# Changing a minibinder against SarZ, step by step

The target is the HTH-type transcriptional regulator SarZ.

Target sequence: MTKDNKFLTQFQTDSESIGFVFMKTYSSWHTNIKNCLKKQSITHPQFIVLATLAYLSQQPDEITQVILSNKTNIDVMTISQILENLEKKDYIKRSCSIKDSRAKSIQLTQKGLNKANETVPLVEQIDKDFFSTLQGDKEQFMKMLLTLLKTNMEG

Starting binder: DEAAELANLLVDEVAFDPEAARRMLFVYLNYKISRDPSYGSADRKRGLREARKGFREFMDAISSGKFFFPADVMRNLRELYRLILQ

Here is the predicted structure of the unmutated complex.
């Protein structure tokens, strides 16, 4: 911005409010992700759950809806609905947990793993394109974001 | 069913806000019951009533500023309004 902000209140210029700019930036990034994933016939939360399952499946531990909820920060009842939709697409299977009779154990199918492997690079490319606009400032921006998260998540 | 599919999509679109997700999931599940012939007529009618009530309350909460969604999500919410409340 080449405009000199000499007004006494930042609330009179919404395009210069850091909160509004941050929200618009998030919305732009999120829209790019959703448009890409729509071509792949999955939603952003479905992708997040699928990718998280692919990551966690590298270990032998049982994966439950509570674990997915904690890892994704998506409510456990919403996770259940997302898993139902993924199961209809044959990306996952569910069975009763051997550790907790009220929990379901979640397994990634080969089709689900293939879908994760197809979509993760697409999302990674969108992130690269979006944030590479910052050029040499990208690493500083990441550090600033982590600072904000650390300070506000600990409150 | 066009409305059911849109409601299901909207659950995903608000999934990262837990309160919005719970509200939209309530709407979707009740609407789905209202369209499912395996339920009795009374249950289907109650499902539609609860879906409409829950969705009106959700739209009112959005209008009052409790939630803030991007334009594409708002467009889908307004379309669901047309399909089930209009």

All structures and effects on binding described here come from computation, not measurement.

## Binder positions 70, 12 and 16

The first step is P70E, in a binder loop. The starting design has no reliable placement on SarZ, so the contacts of Pro70 are unknown. The modelled interface improves greatly, and this variant becomes the parent sequence, on which further changes are made. Glu70 rests against target Ser27, hydrogen-bonds to His30 and forms a salt bridge with Lys34. Its carboxylate probably gives the loop a polar anchor that proline cannot supply.

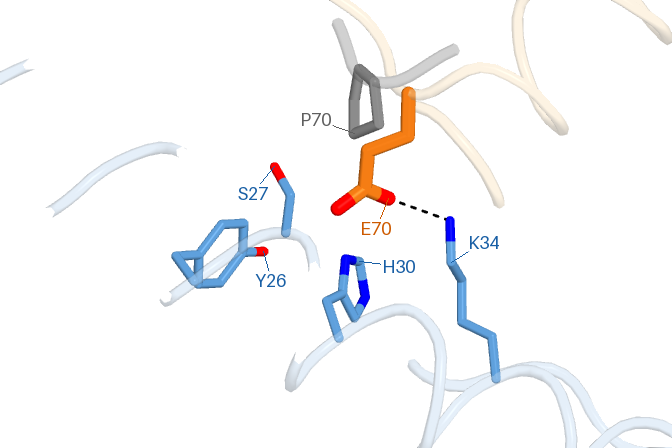
P70E beside target Tyr26, Ser27, His30 and Lys34, with the old side chain gray, the new one orange and target residues blue. Here and below, any dashes link polar atoms that lie close in one sampled model; only those that persist from model to model count as bonds in the text.

Next, D12G removes a side chain in the binder's first helix that hydrogen-bonds to target Thr43 and Gln46. Computed binding goes down sharply, and Asp12 stays. The variant has no dependable pose, plausibly because glycine gives up those bonds and also tends to loosen helices.

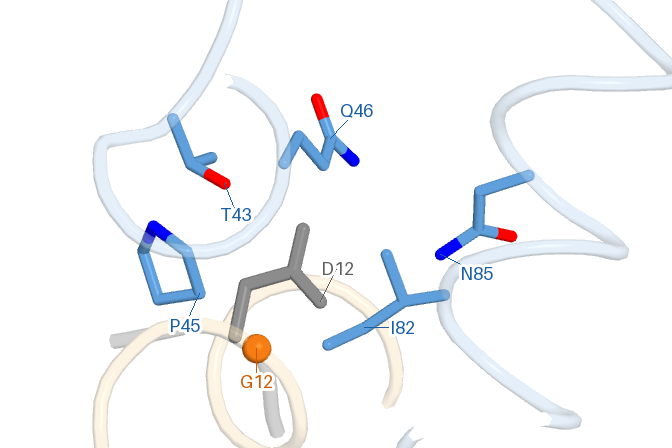
D12G near target Thr43, Gln46 and Asn85.

D12M replaces the same aspartate with a longer, nonpolar side chain. This is predicted to be very damaging and is discarded. Again the binder cannot be placed reliably. Since methionine suits helices, the likelier problem shared with glycine is the loss of hydrogen bonds to target Thr43 and Gln46.

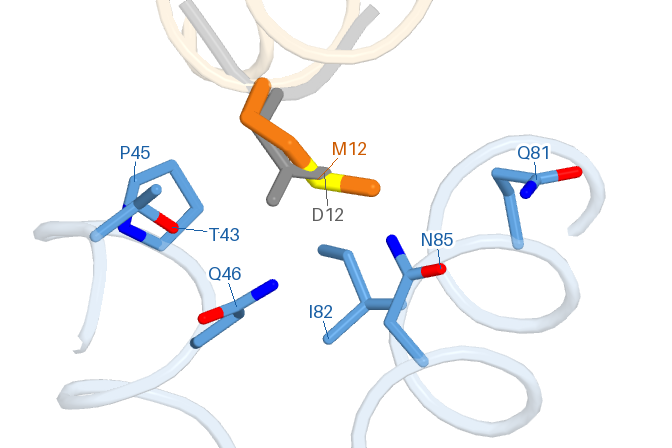
D12M among target Thr43, Gln46, Gln81 and Ile82.

F16V acts on a binder loop residue whose ring lies against target His44, Pro45 and Ile74. The modelled interface deteriorates severely, so the parent sequence keeps Phe16. No trustworthy pose emerges; short, branched valine probably cannot span the surface that the ring covers.

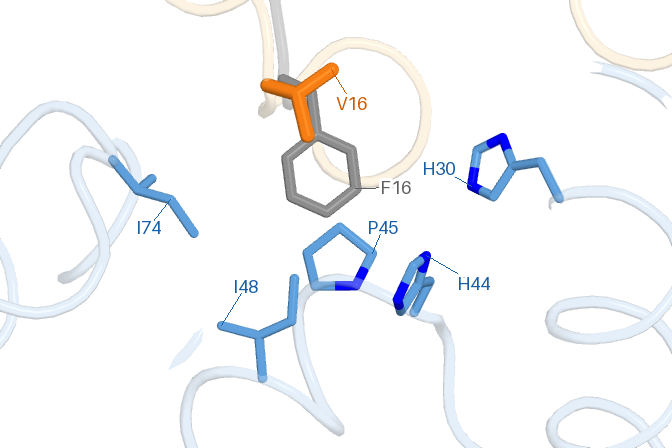
F16V with target His44, Pro45, Ile48 and Ile74.

E70F puts an aromatic ring in place of the glutamate that meets target Ser27, His30 and Lys34. It is predicted to impair binding greatly and is dropped. As with proline here, the binder's placement is uncertain, which suggests that this site favors charge and hydrogen bonding over nonpolar bulk.

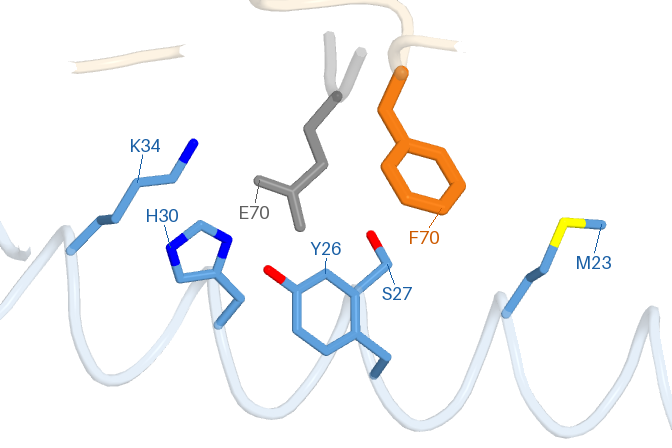
E70F beside target Met23, Ser27, His30 and Lys34.

## The fourth and second helices and their surroundings

V73Y enlarges a residue in the binder's fourth helix that only grazes target Lys34. Computed binding goes down, and Val73 is retained. Tyr73 finds no lasting partner on SarZ. Elsewhere, binder Ala15 gains contact with target Ile74, while binder Lys32 loses its salt bridge to target Glu84. The larger ring may shift how the binder sits without contributing a contact of its own.

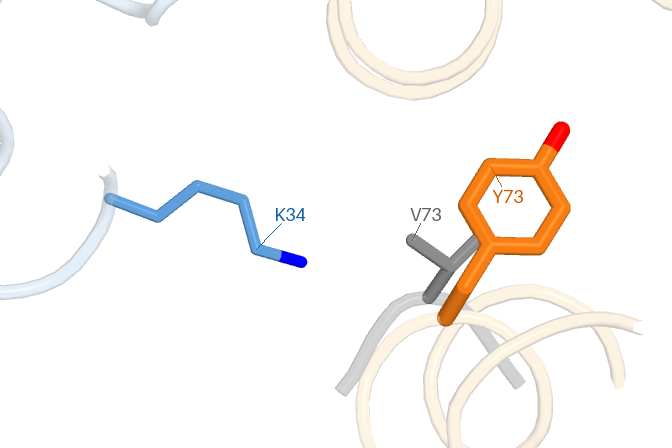
V73Y near target Lys34.

P18N alters a proline in the second helix that has no persistent contact with the target. The change is predicted to be advantageous and enters the parent sequence. Asn18 hydrogen-bonds to the backbone of target Asn73 and Asp75 and leans on Asp75. Binder Asn8 also gains a hydrogen bond to target Gln81, though the salt bridge from binder Lys32 to target Glu84 disappears. Loops often leave backbone groups exposed, and a small amide seems well suited to those in this target loop.

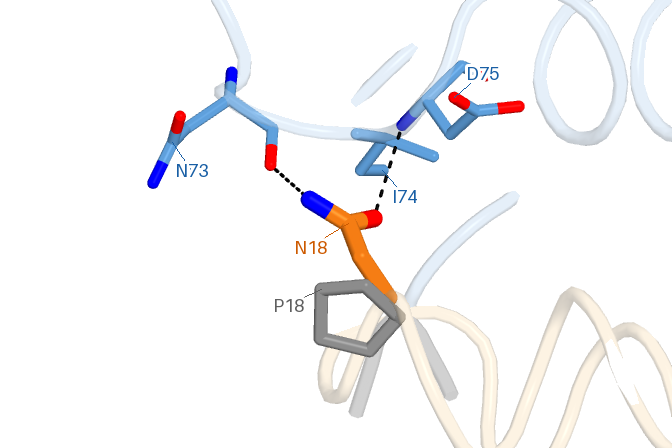
P18N alongside target Asn73, Ile74 and Asp75.

The next step combines L9F/N18Y/L25Q/E70D. In the parent sequence, Leu9 brushes target Thr43, Asn18 bonds to the target loop, Leu25 lies on target Met77 and Gln81, and Glu70 engages target His30 and Lys34. The set is predicted to be very harmful, and none of it is kept. No reliable pose remains to inspect. Losing the amide at 18, adding polarity at 25 or shortening the acid at 70 could each matter, but the effects of the four changes cannot be separated.

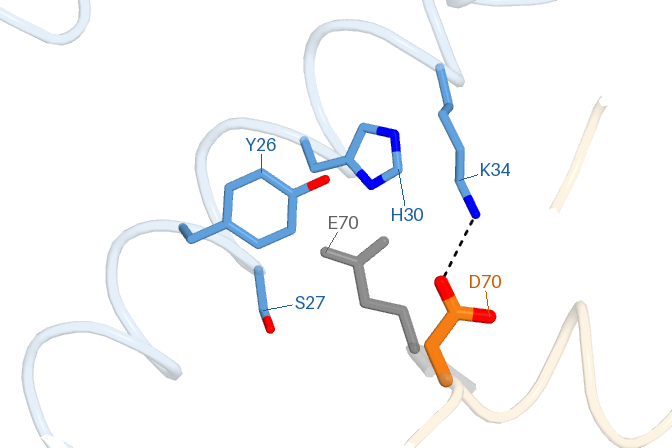
E70D, from the combined step, with target Ser27, His30 and Lys34.

A21G removes a methyl group in the second helix that sits against target Thr78. It is predicted to be tolerated, with binding about the same, and the parent sequence stays as it is. Gly21 scarcely reaches Thr78. Binder Lys32 recovers its salt bridge to target Glu84 as binder Asn8 loses its bond to target Gln81, so gains and losses may cancel.

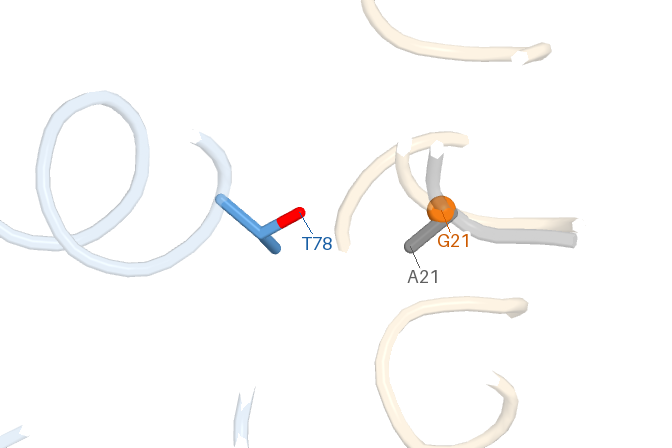
A21G opposite target Thr78.

## The first helix and the wider binder surface

D12E adds a methylene to the acid that hydrogen-bonds to target Thr43 and Gln46. Computed binding goes up, and the change is carried forward. Glu12 preserves those bonds, adds another to target Asn85, and fits against Thr43, Gln46 and Ile82. Unlike glycine or methionine, it retains the carboxylate, and its extra reach apparently lets it link neighboring parts of the target.

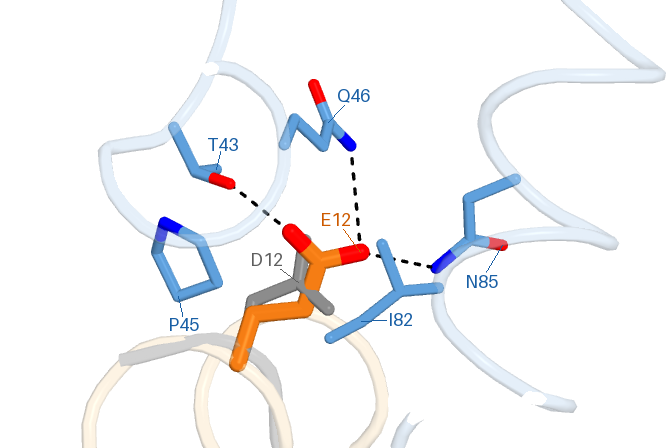
D12E among target Thr43, Gln46, Ile82 and Asn85.

A21G/K53E/S64R/A71E joins the earlier glycine change to substitutions in the third and fourth helices. Of the old residues, only Ala21 touches the target consistently, at Thr78. The modelled interface improves, and all four changes enter the parent sequence. Gly21 just skims Thr78, the other new residues make no stable target contact, and binder Val11 now meets target Gln81. These contacts do not readily explain the gain. A21G alone was neutral in an earlier parent sequence, and no single change can be credited.

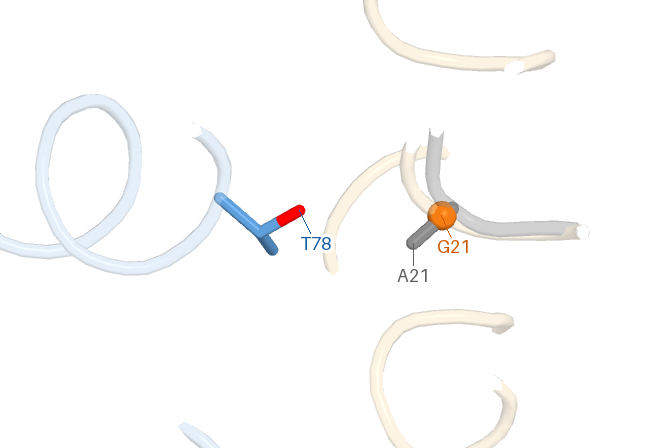
A21G, from the combined step, next to target Thr78.

## Around Phe16 and across the binding face

F16M/L25A/K32V/D72P spans the interface. Binder Phe16 covers target His44, Pro45, Ile48 and Ile74, and Leu25 contacts target Met77 and Gln81. Binder Lys32 and Asp72 form salt bridges with target Glu84 and Lys34, respectively. Computed binding falls steeply, and the variant is set aside. Met16 reaches only Ile48, Ala25 only Met77, and the salt bridges at 32 and 72 vanish. Binder Glu70 also loses its packing against target Ser27 and His30. The damage may be cumulative, with each change's share unknown.

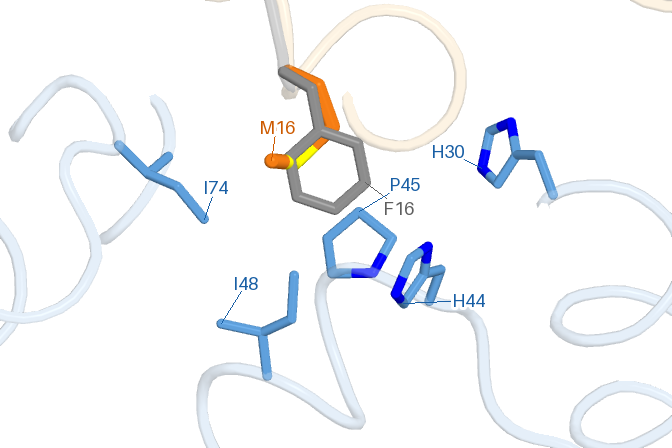
F16M, from the combined step, with target His44, Pro45, Ile48 and Ile74.

Then comes N8Y/E12N/F16Q/E70L. Binder Asn8 hydrogen-bonds to target Gln81 and Asn85, and Glu12 to target Thr43, Gln46 and Asn85. Phe16 occupies the patch around target Pro45, while Glu70 meets target Ser27, His30 and Lys34. Together the changes are predicted to impair binding severely, leaving the parent sequence in place. The binder has no well-defined position on SarZ. Removing both acids along with the ring at 16 is a likely cause, given the earlier single changes, though this step isolates none of them.

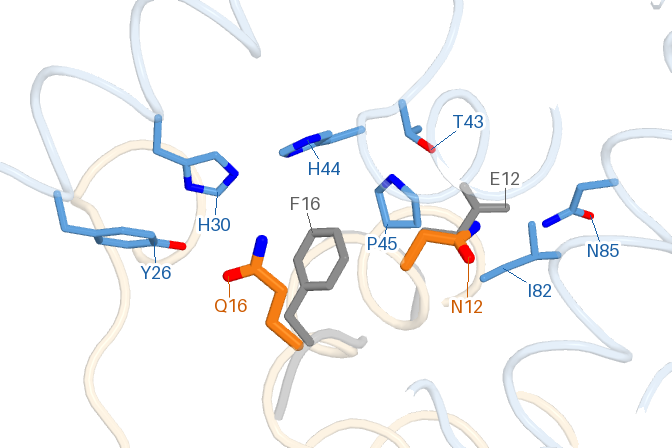
E12N and F16Q laid onto the earlier design's pose, near target Thr43, His44, Pro45, Ile82 and Asn85.

F16S puts a small hydroxyl side chain where the ring contacts target His44, Pro45, Ile48 and Ile74. The modelled interface deteriorates greatly, and Phe16 stays. Ser16 keeps no regular contact with the target, and nearby binder Asn18 loses its bond to the backbone of target Asn73. Taken with the valine result, this suggests that the patch needs a large hydrophobic group, which may also steady neighboring binder residues.

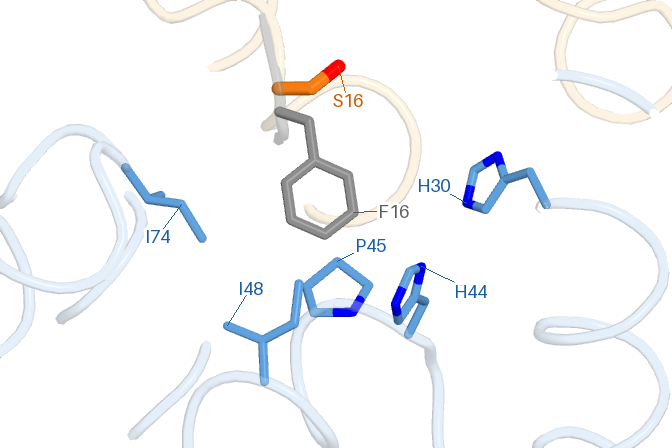
F16S facing target His44, Pro45, Ile48 and Ile74.

N18I exchanges the amide that bonds to the backbone of target Asn73 and Asp75 for a branched hydrocarbon. The change is predicted to be harmful and is not kept. Ile18 still rests on Asp75, but the hydrogen bonds are gone. Asparagine's advantage therefore seems to involve polar bonding, beyond simply replacing proline.

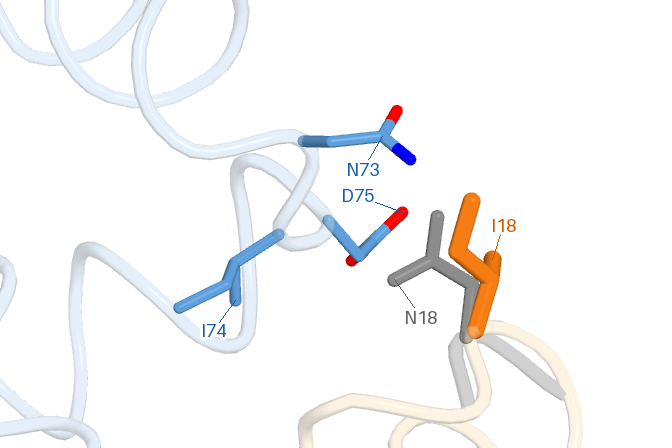
N18I beside target Asn73, Ile74 and Asp75.

## The whole interface

The best design carries D12E/P18N/A21G/K53E/S64R/P70E/A71E. It is predicted to bind far better than the starting design, and its interface is modelled with confidence.

Final binder: DEAAELANLLVEEVAFDNEAGRRMLFVYLNYKISRDPSYGSADRKRGLREAREGFREFMDAISRGKFFFEEDVMRNLRELYRLILQ

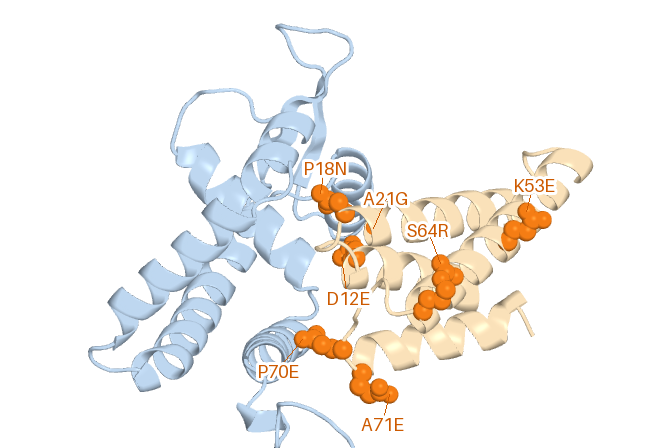
The final complex, with SarZ pale blue, the binder pale orange and side chains that differ from the start as orange spheres.

The predictions favor a binder with two acidic anchors and an aromatic one. Glutamate at 70 suits target His30 and Lys34, while glutamate at 12 serves target Thr43, Gln46 and Asn85 better than the shorter aspartate. Phenylalanine at 16 covers target His44, Pro45, Ile48 and Ile74. Beside it, asparagine at 18 supplies hydrogen bonds to the target's loop backbone.

Other modelled contacts surround these positions: binder Asn8, Val11, Leu25 and Tyr28 at target Gln81, binder Phe68 at target Met23, and salt bridges from binder Arg22, Lys32 and Asp72 to target Asp75, Glu84 and Lys34, respectively. None of these binder residues is changed alone, so their individual worth is uncertain. Position 21 accepts either alanine or glycine.

The predictions argue against replacing either acidic anchor with a nonpolar residue, shrinking Phe16, putting a hydrophobic side chain at 18, or enlarging Val73 to tyrosine.